# Tuning a nanobody against a Halococcus cupin

Target, a cupin from Halococcus (possibly one domain of the protein): MSQRTEALLRRADGIEYEPVDAADGLEKGVLVDEARGAPNFAIRRFTLAAGGDVPKHTNEVEHEQYVLSGEYTVGIGDEEHTVSAGDSLLIPAGVVHWYRNEGEQEGAFICAVPNGDDAIELEE

Starting nanobody: QVQLQESGGGLVQAGGSLRLSCAASGSFSSFNPMGWYRQAPGKEREFVATIAYDGSAYYADSVKGRFTISRDNAKNTVYLQMNSLKPEDTAVYYCAVIRDIFADSSDGRGYWGQGTQVTVSS

In silico complex, binder last:
């Protein structure tokens, strides 16, 4: 059984956002994660600037996403979808996807991702 | 697993040019971005450039206009053309395949090569 950790509350104004190197206009805020005591998965909040672009990629684990604001395009496999606040996404492991914010409003979404998608080697 | 093989490093005079290459093989998605990071002695590893499958490229401010990243998707190979080299560019250059595009450079999440030394003499 996993060791329990203490409850944690993080205030919104205490979250530091950093640009994502491999995308245009994407910033990442880590809300709770393994380093903060979450044993199974991390929750992250992303913002995607107007005109922003996240190029095609895959992930080794699935990502669950919930759209908080804005209206933007998500490519998943061979399909394109316009998403807006309240929409939910499942991006399966190994499926090519991308994002483009063609609107004038900043997009934002929550992203949940399993811990340890390759948890053996994080120190290098 | 994934193996990355860098080549093209060496000693060059300031103002000179070098072209690095890195071939990736193994079990990874060729759609993921590839890139270059560097680490000078006693310093943290820093971002240099990344390039997406569609050719979109992103550069650190310190190298914009001097370095050009490109990729050959059929060969899973990324290149870094380094022009107008300065002594400050001296570092070990690491090739990377980005595993989680949402990770920042400090996250360490990716497949990394062993590095190739670039030394720029004045």
């Amino acid at each position: 059984m996993s060791q329990r950790t203490e409850a944690l509350l993080r205030r919104a104004d205490g979250i530091e956002y950093e640009p994502v190197d491999a995308a245009d206009g994407l910033e990442k805020g880590v809300l709770v994660d393994e380093a903060r005591g979450a044993p199974n998965f991390a929750i992250r909040r992303f913002t995607l600037a107007a005109g922003g672009d996240v190029p095609k990629h895959t992930n080794e684990v699935e990502h669950e996403q919930y759209v908080l604001s804005g209206e933007y395009t998500v490519g998943i496999g061979d399909e394109e979808h316009t998403v807006s606040a309240g929409d939910s996404l499942l991006i399966p492991a190994g499926v090519v996807h991308w994002y483009r914010n063609e609107g004038e409003q900043e997009g934002a979404f929550i992203c949940a991702v399993p811990n340890g998608d390759d948890a053996i080697e994080l120190e290098e | 697993q994934v193996q990355l093989q860098e080549s093209g490093g060496g000693l060059v005079q300031a103002g000179g040019s070098l072209r690095l290459s890195c071939a990736a093989s193994g079990s990874f998605s060729s759609f993921n971005p590839m890139g270059w990071y560097r680490q000078a002695p006693g310093k943290e590893r820093e971002f240099v450039a990344t390039i997406a499958y569609d050719g979109s490229a992103y550069y650190a401010d310190s190298v914009k206009g001097r370095f050009t990243i490109s990729r050959d998707n059929a060969k899973n190979t990324v290149y870094l053309q380094m022009n107008s080299l300065k002594p400050e560019d001296t570092a070990v250059y690491y090739c990377a395949v980005i595993r989680d595009i949402f990770a920042d450079s400090s996250d360490g999440r990716g497949y990394w090569g062993q590095g190739t030394q670039v030394t720029v003499s004045s």

The site combines the target's acidic D21–D24 loop, a stretch from P55 to N59, strands bearing K28, F46 and H63, and an acidic segment around D118. Numbering runs sequentially along each chain, without an antibody scheme. All structures and binding changes here are computed predictions, not observations. Every substitution is in the nanobody, and each design is compared with the template, meaning the best design so far.

## The CDR2 edge and neighboring loops

The predicted outcome of Y58->H is no real change in binding. In CDR2, Y58 lies against target A22, A23 and D24, and histidine keeps the latter two. The A22 contact seems dispensable here, and the template stays.

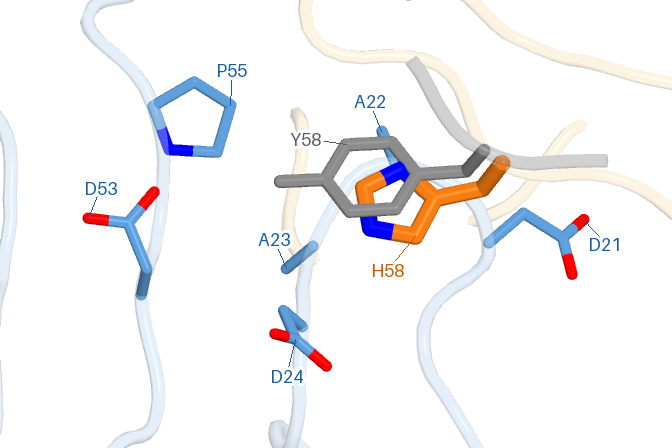
Y58->H beside target D21–D24, with the old side chain gray, the new one orange and target residues blue. Throughout, dashed lines are the polar contacts of just the one model drawn; the text follows the consensus of the predictions, so the two can differ.

The design with S29->H, I101->L and F102->R looks like a worse binder in the prediction. In the template, CDR1's S29 hydrogen-bonds to target T58. In CDR3, I101 touches target A22, P55 and H57, while F102 nestles among target L26, F46, H63 and Y99. The variant cannot be placed reliably. Putting a charge into that largely hydrophobic pocket is a plausible cost, but the substitutions are not tested separately.

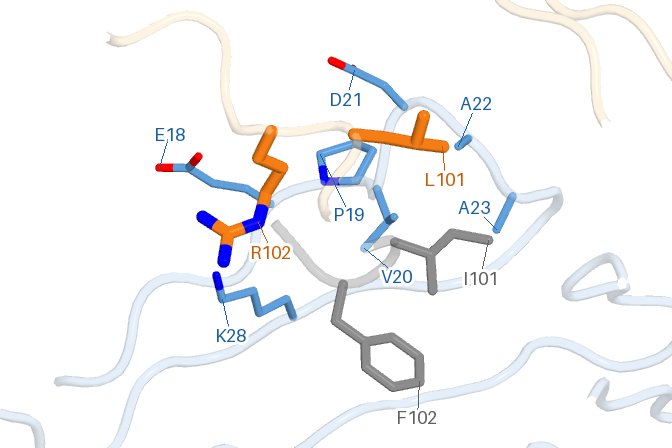
F102->R and I101->L laid onto the template's pose, near target E18–A23 and K28.

Taken on its own, N32->L is predicted to be binding-neutral. N32 in CDR1 hydrogen-bonds to target T58, including its backbone, which a leucine side chain cannot do. Those bonds may contribute little, though the variant's pose is uncertain. The template is unchanged.

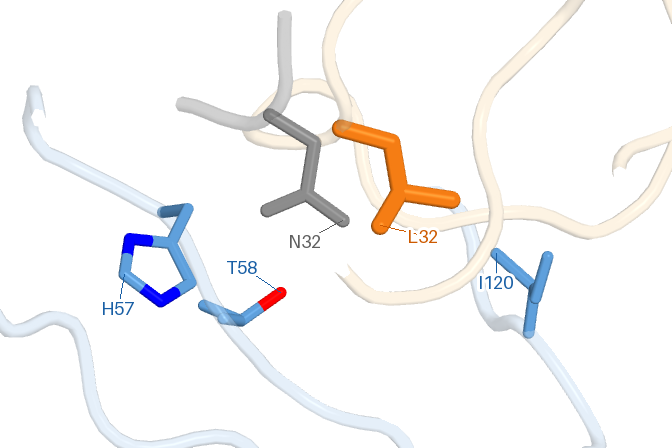
N32->L near target H57, T58 and I120.

With Y58->N in place, the target is predicted to be engaged better. The ring's packing gives way to a light brush along target D21–D24. Elsewhere, the nanobody's F102 gains a backbone hydrogen bond to target R44, and its D104 no longer sits close to the like charge of target E18. The smaller, neutral side chain may let the whole nanobody settle more comfortably. This becomes the template.

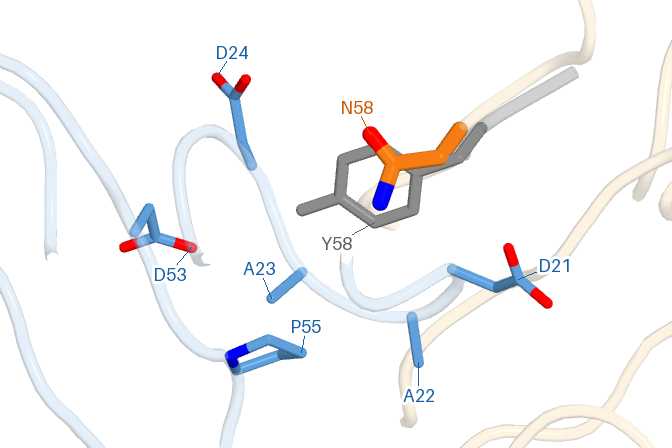
Y58->N alongside target D21–D24 and P55.

## CDR3 and the acidic surfaces

Combining S27->E, P33->L, N58->E and D100->N has a large negative effect on predicted binding. In the template, S27 has no steady contact, P33 rests on target A22, and CDR3's D100 hydrogen-bonds to target N59 while lying near target D118. No dependable pose emerges for the variant. E58 would bring negative charge to the acidic loop, a reasonable suspect, though no single substitution can be blamed.

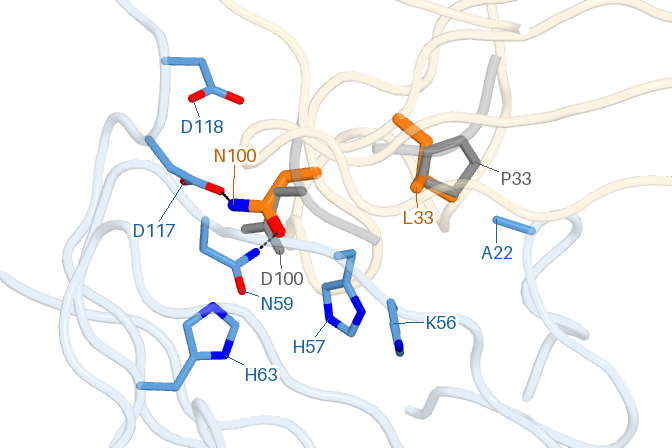
D100->N and P33->L with target A22, H57, N59, D117 and D118.

I101->Y is likely detrimental to predicted binding. Isoleucine fits against target A22, P55 and H57, whereas the tyrosine variant has no trustworthy placement. My inference is that this spot suits a compact aliphatic group better than a long ring.

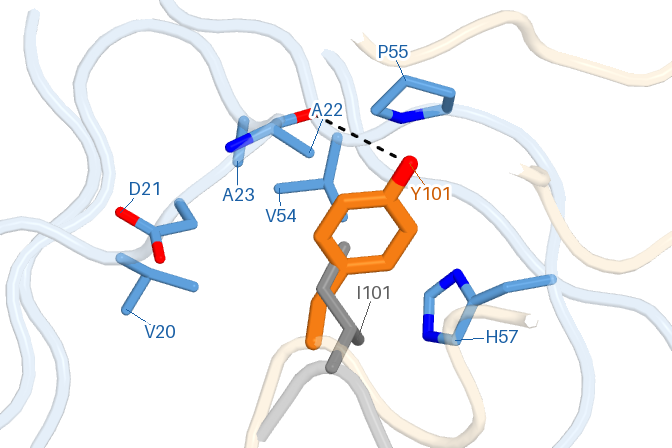
I101->Y among target V20, A22, P55 and H57.

The computed outcome of D100->A is a loss of binding. Alanine removes a negative charge near target D118, but also the side chain that hydrogen-bonds to target N59. The new pose is uncertain, so I can only suggest that polar bonding here outweighs relief from repulsion.

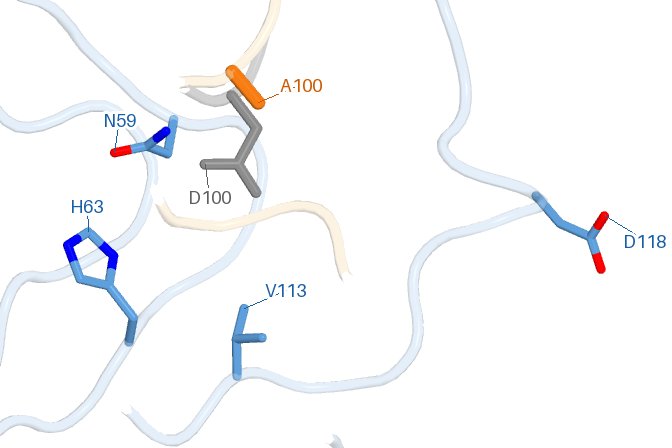
D100->A near target N59, H63 and D118.

The N58->D variant looks like a far worse binder in the model, and its position on the target is unresolved. Aspartate is nearly the same shape as asparagine, so charge is the likely cause: the template's N58 skims a loop carrying target D21 and D24. That also fits the earlier design containing E58.

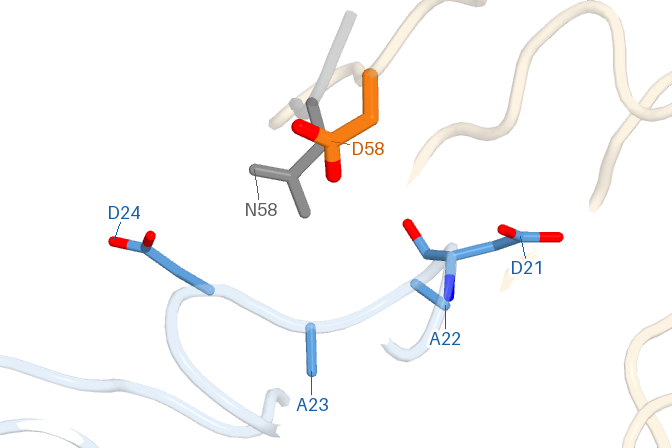
N58->D next to target D21, A22, A23 and D24.

By itself, R99->K appears neutral for predicted binding. This CDR3 residue still leans on target E60, but its salt bridge moves from E60 to target D118. One acidic partner apparently substitutes for another, and the template keeps R99.

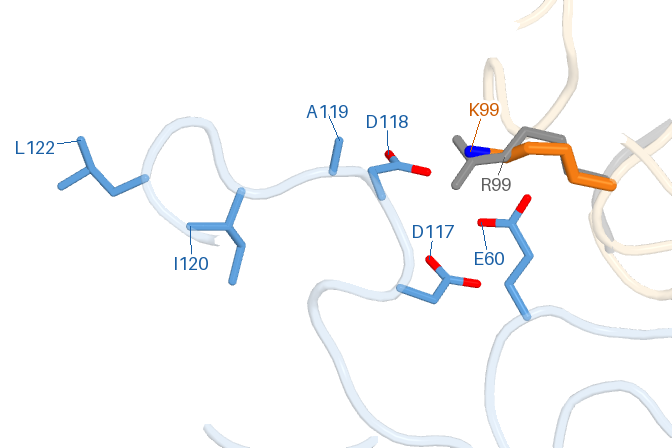
R99->K near target E60, D117 and D118.

With D100->H, A103->K and Y111->Q in CDR3, modelled engagement is worse than the template's. The original residues hydrogen-bond to target N59, K28 (through A103's backbone) and E60, respectively. Their replacements cannot be located with confidence. A lysine near target K28 could be repelled, but the contacts do not single out a cause.

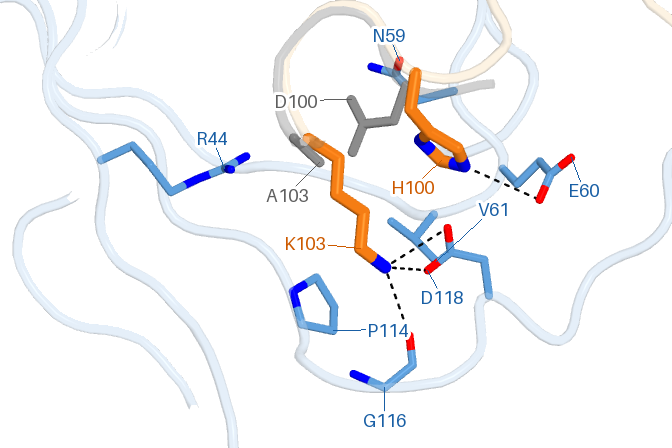
A103->K and D100->H with target R44, N59, E60 and D118.

The joint effect of Y53->S, F102->Y, R109->Y and G110->A is improved predicted binding. Y102 keeps the backbone bond to target K28 and the packing on target F46, H57 and H63. It gives up target L26, Y99, F109 and R44, but touches target N59 and hydrogen-bonds to target H57. The nanobody's residue 109 trades a salt bridge with target D118 for a glancing contact with target D21 and A22. Positions 53 and 110 have no steady contact before or after. A polar-tipped ring may suit the histidine-lined pocket, but credit belongs to the set, which enters the template.

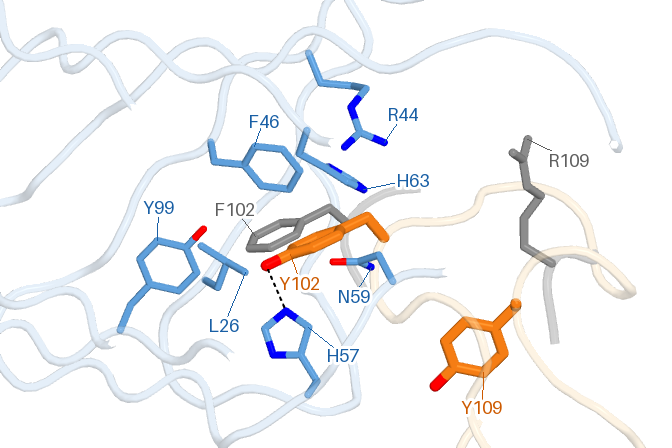
F102->Y and R109->Y with target L26, F46, H57, N59 and H63.

## CDR1 and its CDR3 neighbors

Together, F28->I, P33->F and D100->N are likely to be highly beneficial, according to the prediction. Residue 28 makes no lasting contact either way. F33 extends proline's contact with target A22 to P55 and H57. N100 bonds to the backbone of target D117, where D100 bonded to target N59. The nanobody's A103 now touches target D118, while Y102 loses target N59 and Y111 loses target E60.

Broader packing and less negative charge are both plausible contributors. However, D100->N also appears in an earlier losing design, so it guarantees nothing alone. All three substitutions carry forward.

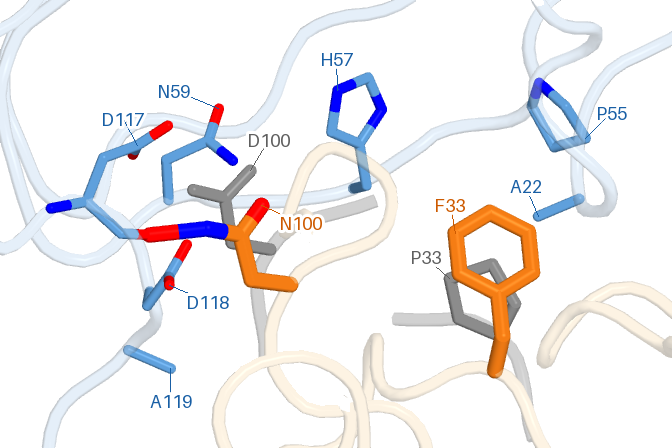
P33->F and D100->N with target A22, P55, H57, D117 and D118.

The predicted outcome of F31->L is a large loss of binding. F31 in CDR1 lies against target K56 and V96, while leucine finds no stable partner. CDR3 also lets go, as N100, A103 and S105 lose their contacts with target D117 and D118. In this background, the change seems to unsettle the wider interface.

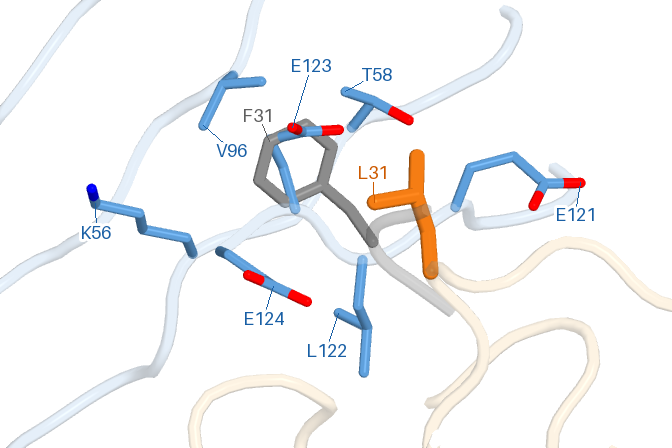
F31->L near target K56, T58 and V96.

The design with F31->L, N32->A and R99->K looks like a better binder computationally. This time L31 packs against target H57 and V96. Residue 32 has no regular contact before or after, and K99 only grazes target E121, which R99 rested against. Since F31->L alone fares so badly, its effect evidently depends on one or both companions. Perhaps A32 lets CDR1 reposition, but the contacts do not establish that. This is the new template.

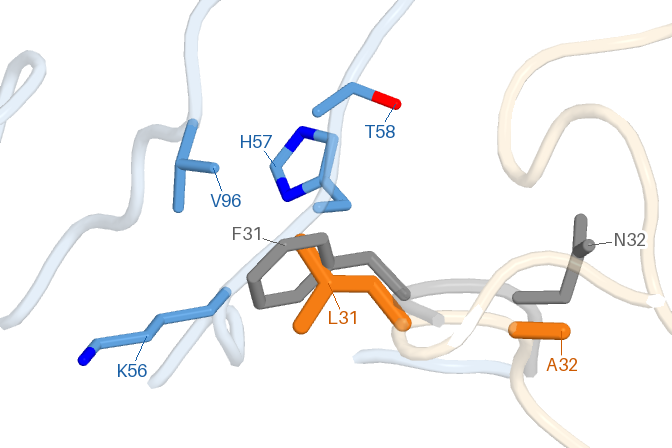
F31->L and N32->A beside target K56, H57, T58 and V96.

Taken together, N100->L, I101->V, S105->D and Y111->G are predicted to strongly disfavor binding, and the pose becomes unreliable. In the template, N100 and S105 hydrogen-bond to target D117 and D118, respectively. I101 contacts target V20, A22 and H57, and Y111 just reaches target E121. Leucine removes a polar side chain, aspartate faces another acid, and valine and glycine offer less surface. Any of these could contribute.

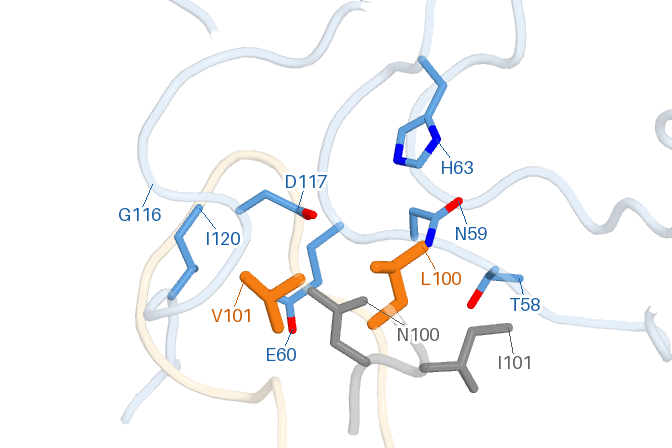
N100->L and I101->V laid onto the template's pose, near target N59, H63 and D117.

## What the target wants

The best design is the template produced by F31->L, N32->A and R99->K. It has a confidently modelled interface and is predicted to bind far better than the starting nanobody.

Its sequence: QVQLQESGGGLVQAGGSLRLSCAASGSISSLAFMGWYRQAPGKEREFVATIASDGSANYADSVKGRFTISRDNAKNTVYLQMNSLKPEDTAVYYCAVIKNIYADSSDGYAYWGQGTQVTVSS

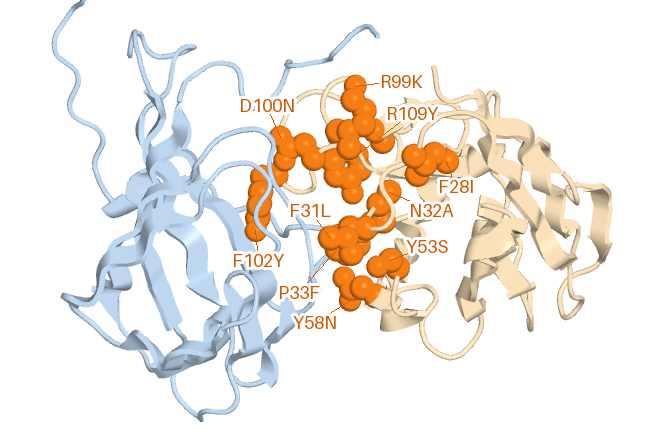
The final complex, with the target pale blue, the nanobody pale orange and side chains that differ from the start as orange spheres.

The predictions favor a hydrophobic cluster around target H57, formed by the nanobody's L31, F33, I101 and Y102. Position 101 suits isoleucine, while 102 suits an aromatic ring reaching target F46 and H63, with its backbone bonded to target K28. L31 is favored only in the company of A32 and K99.

Along the acidic surfaces, they favor neutral hydrogen-bonding side chains. N58 ends up bonding to the backbone of target D21 and A23, and the unchanged Y37 and T50 also hold D21. N100 and S105 engage target D117 and D118, while D104 pairs with target K28.

They argue against negative charge at 58, alanine at 100 and tyrosine at 101. Designs containing R102 or D105 also fare poorly, though those substitutions are never isolated.